The target was a DUF1659 domain-containing protein from Methylocystis. The site approached by this antibody Fv spanned a helix, a neighboring strand and the loop after the helix, mixing hydrophobic side chains with charged ones.

Target sequence: MISAKQESAMVYLFEFFAIDAAGQRLSLNATKRRVKTAALADAYGQTMMRDVFYDDQKATICVIKDQVGHTLREVLANA

Starting design: VH: EVQLVESGGGLVQPGGSLRLSCAASGFTFSDFWMSWVRQAPGKGPEWVANINKSGSTTHYVDSVKGRFTISRDNAKNSLYLQMNSLRAEDTAVYYCARLAPSGRILLYWGQGTLVTVSS VL: DIQMTQSPSSLSASVGDRVTVTCRASEFIDFSLNWYQQKPGKAPKVLIYAADFLQSGVPSRFSGSGSGTDFTLTISSLQPEDFATYYCQQYLSYPWTFGQGTKLEIK

Modelled complex:
């Protein structure tokens, strides 16, 4: 039995995008990661958007999905 | 092609001063934060200081605050470390490093210059 | 200051072995952790940043994992050029701090 506060680690899909000059989403990366909590999934998304570069681009949007591909939330880069 | 070349190291007595320089080439110097990292013989690296793109913001490890000054000259593609009141524990190889565009990853390192503080 | 403690301090291994090095932070650092490789007489070279992101040009036998306070570097099949000292480093807060290193030696 898993309590709401102590949920089992779940596999999340992380899709990272920049906005190109035409205002369109440019896919930069996609990865899967098992994390213990939704808060750590958010922290992972924020860390990757803050620190990782793909050529001259870094992501400004992270789409977090469950393991079957349903969007759980979109996270925008913050400071 | 990114190149960082440190110079200015040498032997100095305690209480003395040295000025380290780092010549940068192969990239647009003013677009990047820069850092000094040192490594004492047989020890792990120790981060010393950071400087932002314009030179307006600096950070230092506590052991060097008030004694060391990081600076940059973007027109000369050069980074500097002015070291005053040197102590034996400052003995190390000093590396110049360019940070990744995030300003948080020590991505490119120079070859280092040795500073020996010995009485 | 956030202290970084590596384990083990040294280990011996053979070419082809799977090698694991651990790093523990004294405080929560999210995913703000780098791994470096250093060979004698050379500057450290970043292998992994953001805990598990492989730097461009680094062989895929290197991988990172962990979050919060406990982190692992893994070499899946050790090659002769991998004998070096490995350092972890946190960059969540100033001062940025390194672990004391793990020396990987040929058996």
């Amino acid at each position: 039995m898993i309590s709401a506060k102590q949920e089992s680690a779940m596999v999340y899909l992380f899709e990272f995008f920049a906005i190109d000059a035409a205002g369109q989403r440019l896919s930069l990366n996609a990865t899967k990661r098992r994390v213990k909590t939704a808060a750590l999934a958010d922290a992972y998304g924020q860390t990757m958007m803050r620190d990782v570069f793909y050529d001259d681009q870094k992501a400004t949007i992270c789409v977090i999905k469950d393991q079957v591909g349903h969007t759980l939330r979109e996270v925008l880069a913050n400071a | 092609e990114v190149q960082l070349v440190e110079s200015g190291g040498g032997l100095v007595q305690p209480g003395g001063s040295l000025r380290l320089s780092c010549a940068a080439s192969g990239f647009t110097f003013s677009d990047f934060w820069m850092s000094w990292v040192r490594q004492a013989p047989g020890k792990g690296p120790e981060w010393v200081a950071n400087i932002n793109k314009s030179g307006s913001t600096t950070h230092y490890v506590d052991s060097v605050k008030g004694r060391f000054t990081i600076s940059r000259d973007n027109a000369k593609n050069s980074l500097y470390l002015q070291m005053n009141s040197l102590r034996a524990e400052d003995t190390a190889v000093y590396y110049c490093a360019r940070l990744a565009p995030s300003g948080r990853i020590l991505l490119y390192w120079g070859q280092g210059t040795l500073v020996t503080v010995s009485s | 200051d956030i202290q970084m403690t590596q384990s083990p301090s040294s280990l011996s291994a053979s070419v082809g072995d799977r090698v694991t090095v651990t790093c523990r932070a004294s405080e929560f650092i999210d995913f703000s952790l780098n791994w470096y490789q250093q060979k004698p007489g050379k500057a450290p070279k970043v292998l992994i940043y953001a805990a598990d992101f492989l730097q461009s040009g680094v062989p895929s036998r290197f991988s990172g994992s962990g979050s919060g306070t406990d982190f692992t570097l893994t070499i899946s099949s050790l090659q002769p050029e991998d004998f070096a000292t490995y350092y972890c480093q946190q960059y969540l807060s100033y001062p940025w701090t390194f672990g004391q290193g793990t020396k990987l030696e040929i058996k």

All structures and outcomes here were computed, and none was checked by experiment. Residues are numbered sequentially along each chain; antibody residues carry VH or VL, and those without a prefix belong to the target.

At the start, VL F31 lay against R33, A43, Y44 and T47, while VL F53 covered M48, V52 and Y54. VH R104 formed a salt bridge with D51, and VL D52 formed one with R33.

## Mutant 1

The combination of VH S102W, VL Y49A and VL F53W scored below the starting design. VL Y49 had rested on V52 and VL F53 on the patch around it, while VH S102 only grazed the target. The mutant could not be placed reliably, so the effects of adding two bulky rings and removing another could not be separated.

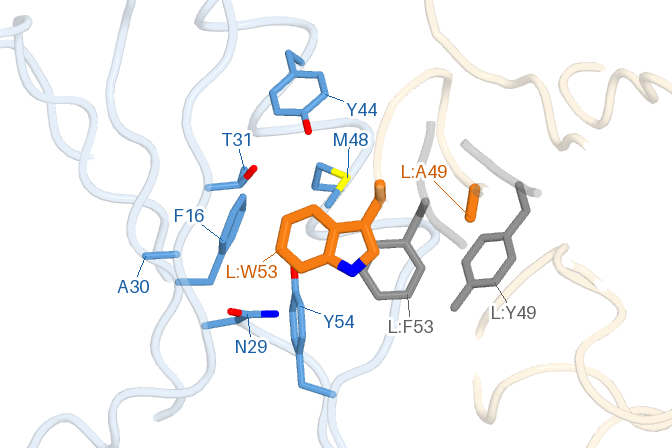
VL F53W and VL Y49A near target Y44, M48 and Y54, with old side chains in gray, new ones in orange and target residues in blue. Dashes in these pictures mark polar contacts in a single prediction; the description keeps to bonds found in a majority of the models.

## Mutant 2

VH P101Q was predicted to bind worse than the start. The proline had packed against target F53, and the glutamine version had no dependable pose. Proline may have helped both as a compact nonpolar surface and as a restraint on CDR-H3.

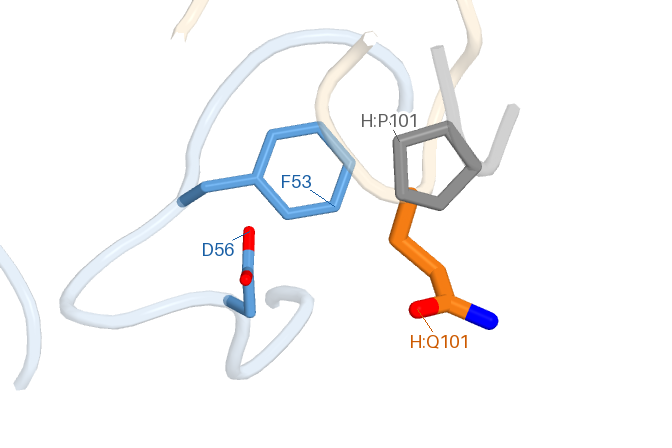
VH P101Q beside target F53 and D56.

## Mutant 3

Together, VH P101I, VL Y49G and VL Y91T were predicted to destabilize the complex. The original residues had touched target F53, V52 and D51 respectively, with VL Y91 also hydrogen bonding to D51. All these contacts were put at risk at once, and no clear binding mode emerged.

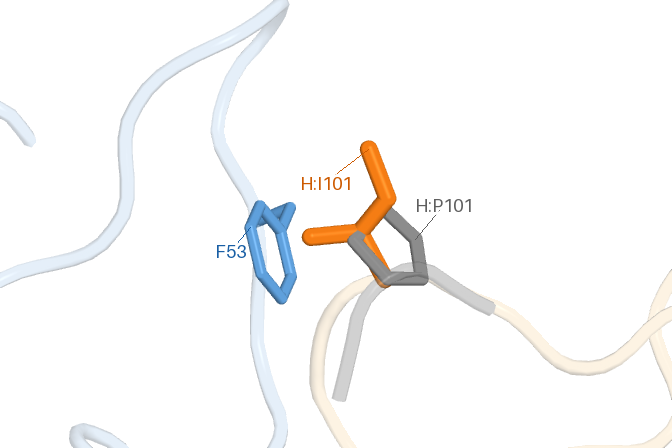
VH P101I overlaid on the starting pose, next to target F53.

## Mutant 4

VL D30N, VL F53W and VL Y91L scored below the start as a group. VL D30 had only brushed T47, but VL F53 had covered a hydrophobic patch, and leucine cannot supply the hydrogen bond that VL Y91 made to D51. With the pose uncertain, the cause remained open.

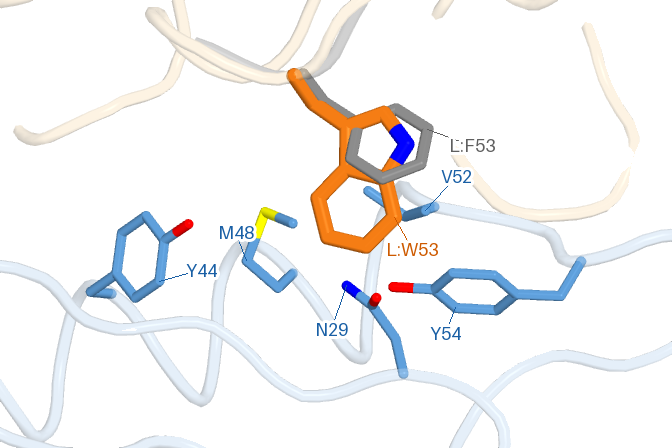
VL F53W overlaid on the starting pose, among target M48, V52 and Y54.

## Mutant 5

VL F31L was predicted to bind far better and became the running best. Leucine kept contact with R33 and Y44 but exchanged A43 and T47 for M48, and the antibody shifted on the target. VH F32 now packed against D56, VH R98 formed a salt bridge with that aspartate, and VH A100 met target F53.

In return, R50 lost its packing with VH R104 and its hydrogen bond with VL S32, and VL D52 stopped packing against Y44. The smaller side chain plausibly let the Fv settle where VH could engage more of the target loop.

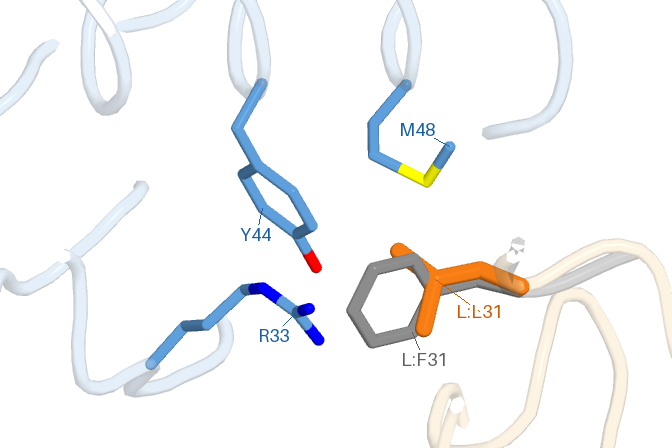
VL F31L with target R33, Y44 and M48, the old binder superimposed on the new pose.

## Mutant 6

VH R104Y scored far below the new running best. Arginine had lain against D51 and paired with its charge, whereas the tyrosine mutant found no convincing pose. Losing that salt bridge with no other change to compensate was a likely cause.

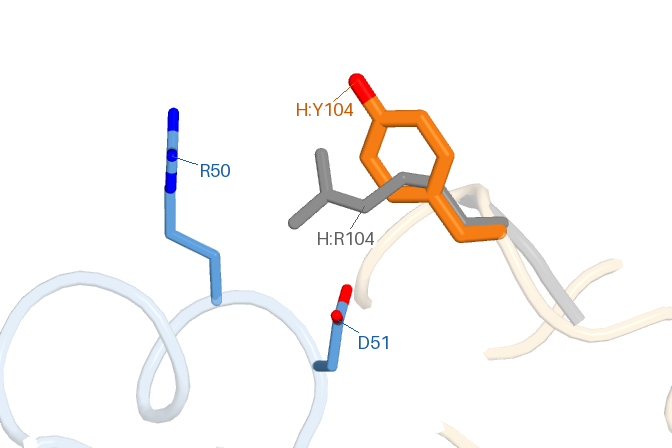
VH R104Y placed on the earlier pose, near target R50 and D51.

## Mutant 7

VL L31I, VL Y49E and VL L54G were predicted to destabilize the complex severely. In the shifted pose, VL Y49 had packed against V52 and target F53 while hydrogen bonding to N29 and the target F53 backbone, a role glutamate would probably fill poorly. However, the packing of VL L31 and the backbone hydrogen bond from VL L54 to N29 were also at stake, and no reliable structure told these apart.

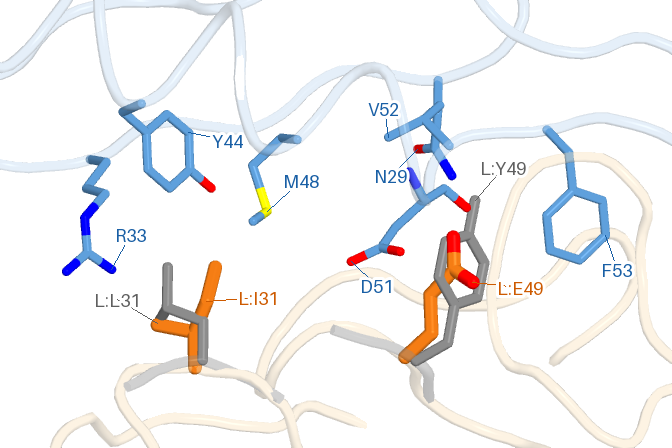
VL Y49E and VL L31I placed on the earlier pose, with target N29, Y44, M48, V52 and F53.

## Mutant 8

With VH I105Y, the antibody was predicted to bind much worse. Isoleucine had only skimmed D51 and target F53, so lost contacts explained little. The larger ring may have crowded the interface or disturbed CDR-H3, but the model was too uncertain to show it.

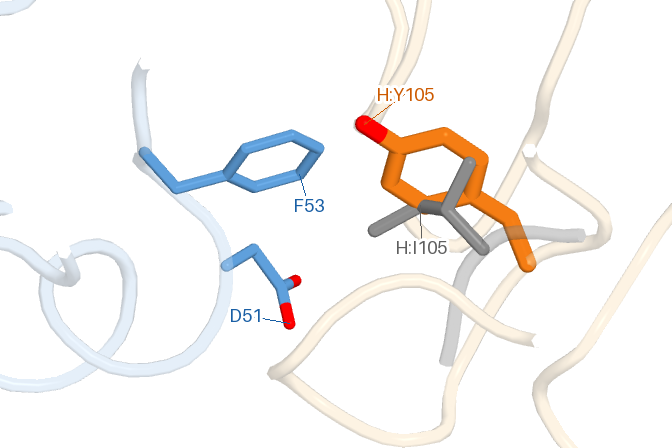
VH I105Y beside target D51 and F53.

## Mutant 9

The trio VH S102A, VH R104G and VH L107Y scored far below the running best. Glycine removed the side chain that paired with D51, and tyrosine enlarged one that had rested on target F53; the serine had made only glancing contacts. No trustworthy pose resulted, and no single mutation could be blamed.

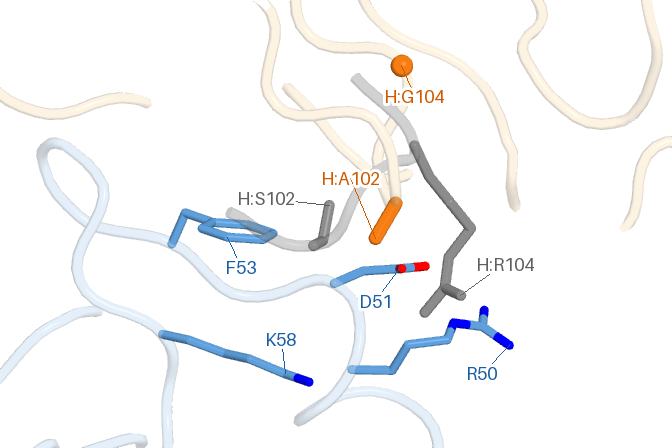
VH S102A and VH R104G with target R50, D51, F53 and K58.

## Mutant 10

VL F53M scored about level with the running best and was not kept. Methionine reached the same residues as phenylalanine: F16, N29, T31, M48 and V52. Elsewhere, VL L31 gained contact with T47, while VL Y49 lost its hydrogen bond to N29 and VL Q55 its contact with target F53. This patch seemed to accept hydrophobic bulk without an aromatic ring.

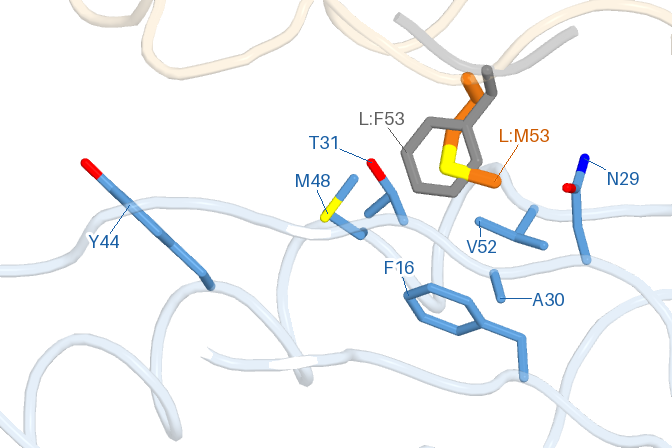
VL F53M among target F16, N29, T31, M48 and V52.

## Mutant 11

Combining VL Y49E, VL F53R and VL L54Y was predicted to weaken binding sharply. Charged residues replaced two rings that had covered largely nonpolar surface, including V52, and VL L54 had bonded to N29 through its backbone. The cost of burying charges could explain the result, although the mutant had no well-defined pose.

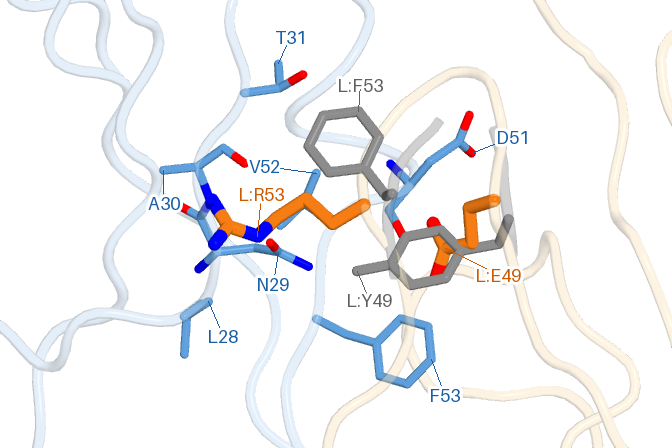
VL F53R and VL Y49E overlaid on the earlier pose, near target N29, T31, V52 and F53.

## Mutant 12

VH R104Y, VL D52S and VL S56K left predicted binding about unchanged, and the running best stayed. The tyrosine hardly reached D51, so that salt bridge was gone. VL S52 preserved a hydrogen bond to T31, while VL K56 kept the contact with Y54 and added a salt bridge to D55. Since VH R104Y alone had scored so poorly, its companions apparently compensated, perhaps through the new charge pair.

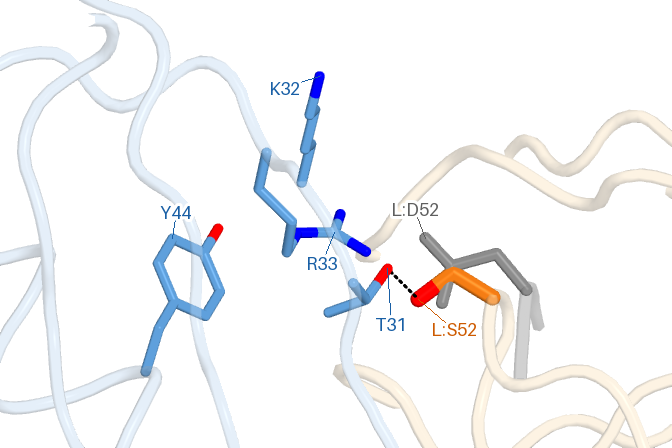
VL D52S with target T31, K32, R33 and Y44.

## Mutant 13

VH R104K was predicted to destabilize the complex. Lysine retained the salt bridge to D51 but lost arginine's packing there, and its charge sat close to the positive R50. A new contact between VL A50 and D51 did not make up the difference. Arginine's broad, flat end probably offered something beyond charge.

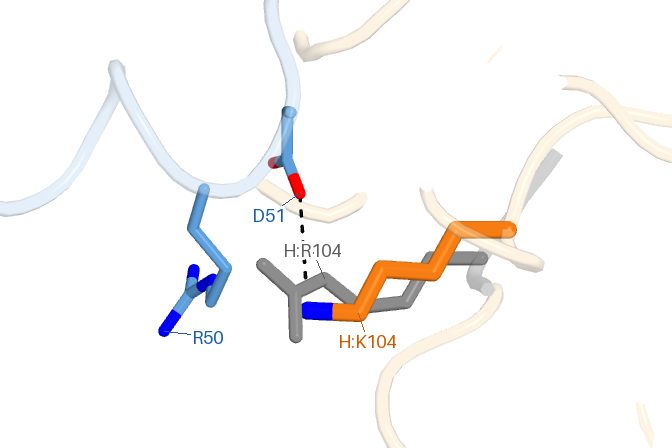
VH R104K next to target R50 and D51.

## Mutant 14

VH S54D, VH L107A and VL L92D scored above the running best, and all were carried forward alongside VL F31L. Alanine still touched target F53, while VH R98 gained a hydrogen bond to the D55 backbone and VH I105 packed against D51. Neither new aspartate contacted the target steadily. Trimming the leucine may have let CDR-H3 sit closer, but indirect effects of the aspartates could not be excluded.

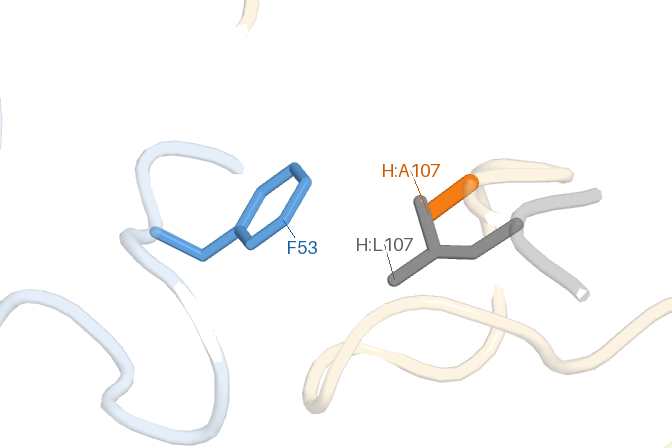
VH L107A beside target F53.

## Mutant 15

The mutant carrying VH A100T, VH I105Q and VL Y49F was predicted to bind far worse than the new running best. All three positions still met target F53, but VH Q105 no longer packed against D51, and VL F49, lacking the hydroxyl, lost the hydrogen bonds to N29 and the target F53 backbone. Hydrogen bonds from VH R98 to D55 and VL G66 to R33 also vanished, as did the packing of VH A107. The drop probably reflected these accumulated losses.

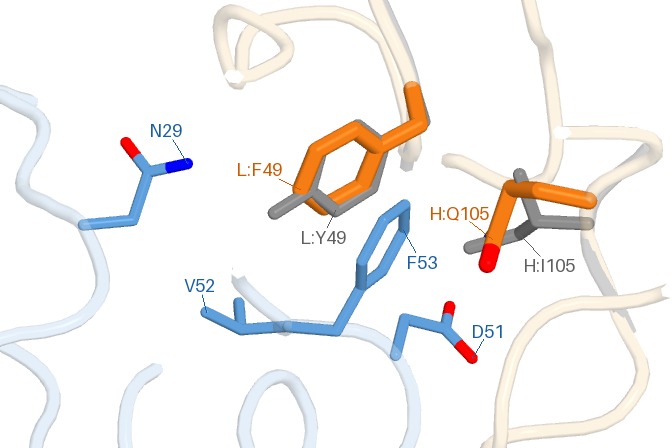
VL Y49F and VH I105Q with target N29, D51, V52 and F53.

## Mutant 16

A large destabilization was predicted for VH F32A, VH P101L and VH I105V. The original side chains had together covered D51, F53, D56 and K58 of the target. The replacements were all nonpolar yet gave no reliable pose, suggesting that size and shape mattered along this stretch.

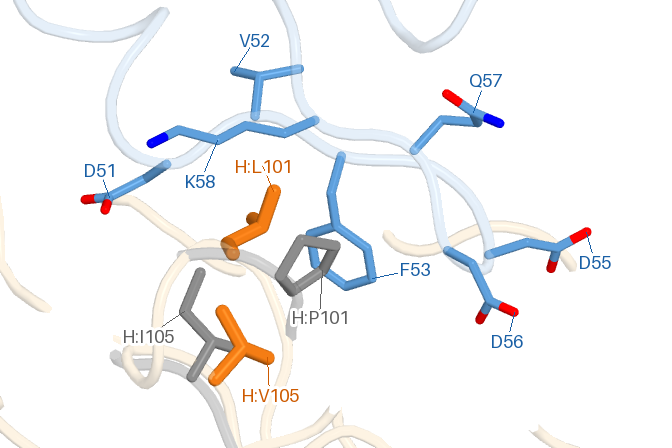
VH P101L and VH I105V placed on the earlier pose, with target D51, F53, D56 and K58.

## Mutant 17

VH F32H, VH Y108W and VL A50R together scored far below the running best. Histidine kept the contact with D56, tryptophan packed against target F53 and D55, and arginine added a salt bridge to D51. Among other shifts, VH R104 lost its packing with D51, VL L31 left Y44, and VH R98 lost its hydrogen bond to D55. With gains as well as losses, the contacts did not readily explain so large a drop.

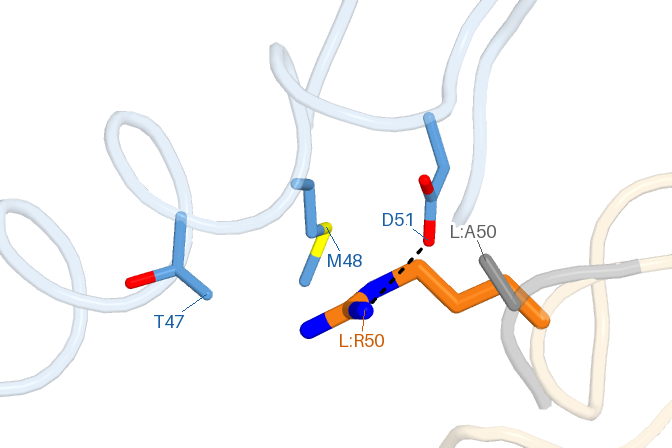
VL A50R near target T47, M48 and D51.

## The final design and what the target favored

The best design overall was mutant 14, carrying VH S54D, VH L107A, VL F31L and VL L92D. It was predicted to bind far better than the start, with moderate confidence in the modelled interface.

Final design: VH: EVQLVESGGGLVQPGGSLRLSCAASGFTFSDFWMSWVRQAPGKGPEWVANINKDGSTTHYVDSVKGRFTISRDNAKNSLYLQMNSLRAEDTAVYYCARLAPSGRILAYWGQGTLVTVSS VL: DIQMTQSPSSLSASVGDRVTVTCRASEFIDLSLNWYQQKPGKAPKVLIYAADFLQSGVPSRFSGSGSGTDFTLTISSLQPEDFATYYCQQYDSYPWTFGQGTKLEIK

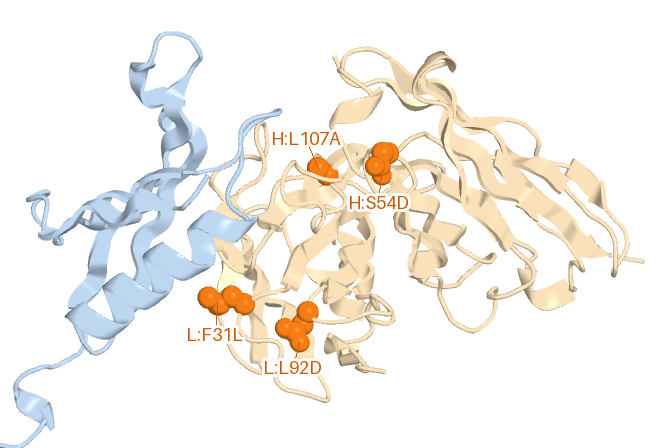
The final complex, with the target in pale blue, the antibody in pale orange and side chains changed from the start as orange spheres.

On the helix and strands, the predictions favored hydrophobic side chains of moderate size. Leucine at VL 31, against Y44 and M48, was the only gain traced to a single mutation. Phenylalanine or methionine suited VL 53, over F16, M48 and V52. Around target F53, the favored arrangement used compact nonpolar residues, VH A100, VH P101, VH I105 and VH A107, together with VL Y49, which supplied both a ring and hydrogen bonds.

At the acidic residues, the predictions favored arginine at VH 104 for D51, supported by VL Y91, while VH R98 and VH F32 met D56. They argued against glutamine at VH 101, tyrosine at VH 105 and replacing VH R104 without compensation. Every mutant that replaced VL Y49 or VL Y91 also scored lower, though always with other mutations present. Overall, the predictions favored keeping those tyrosines, keeping charge off the hydrophobic patch and fitting closely around the target loop.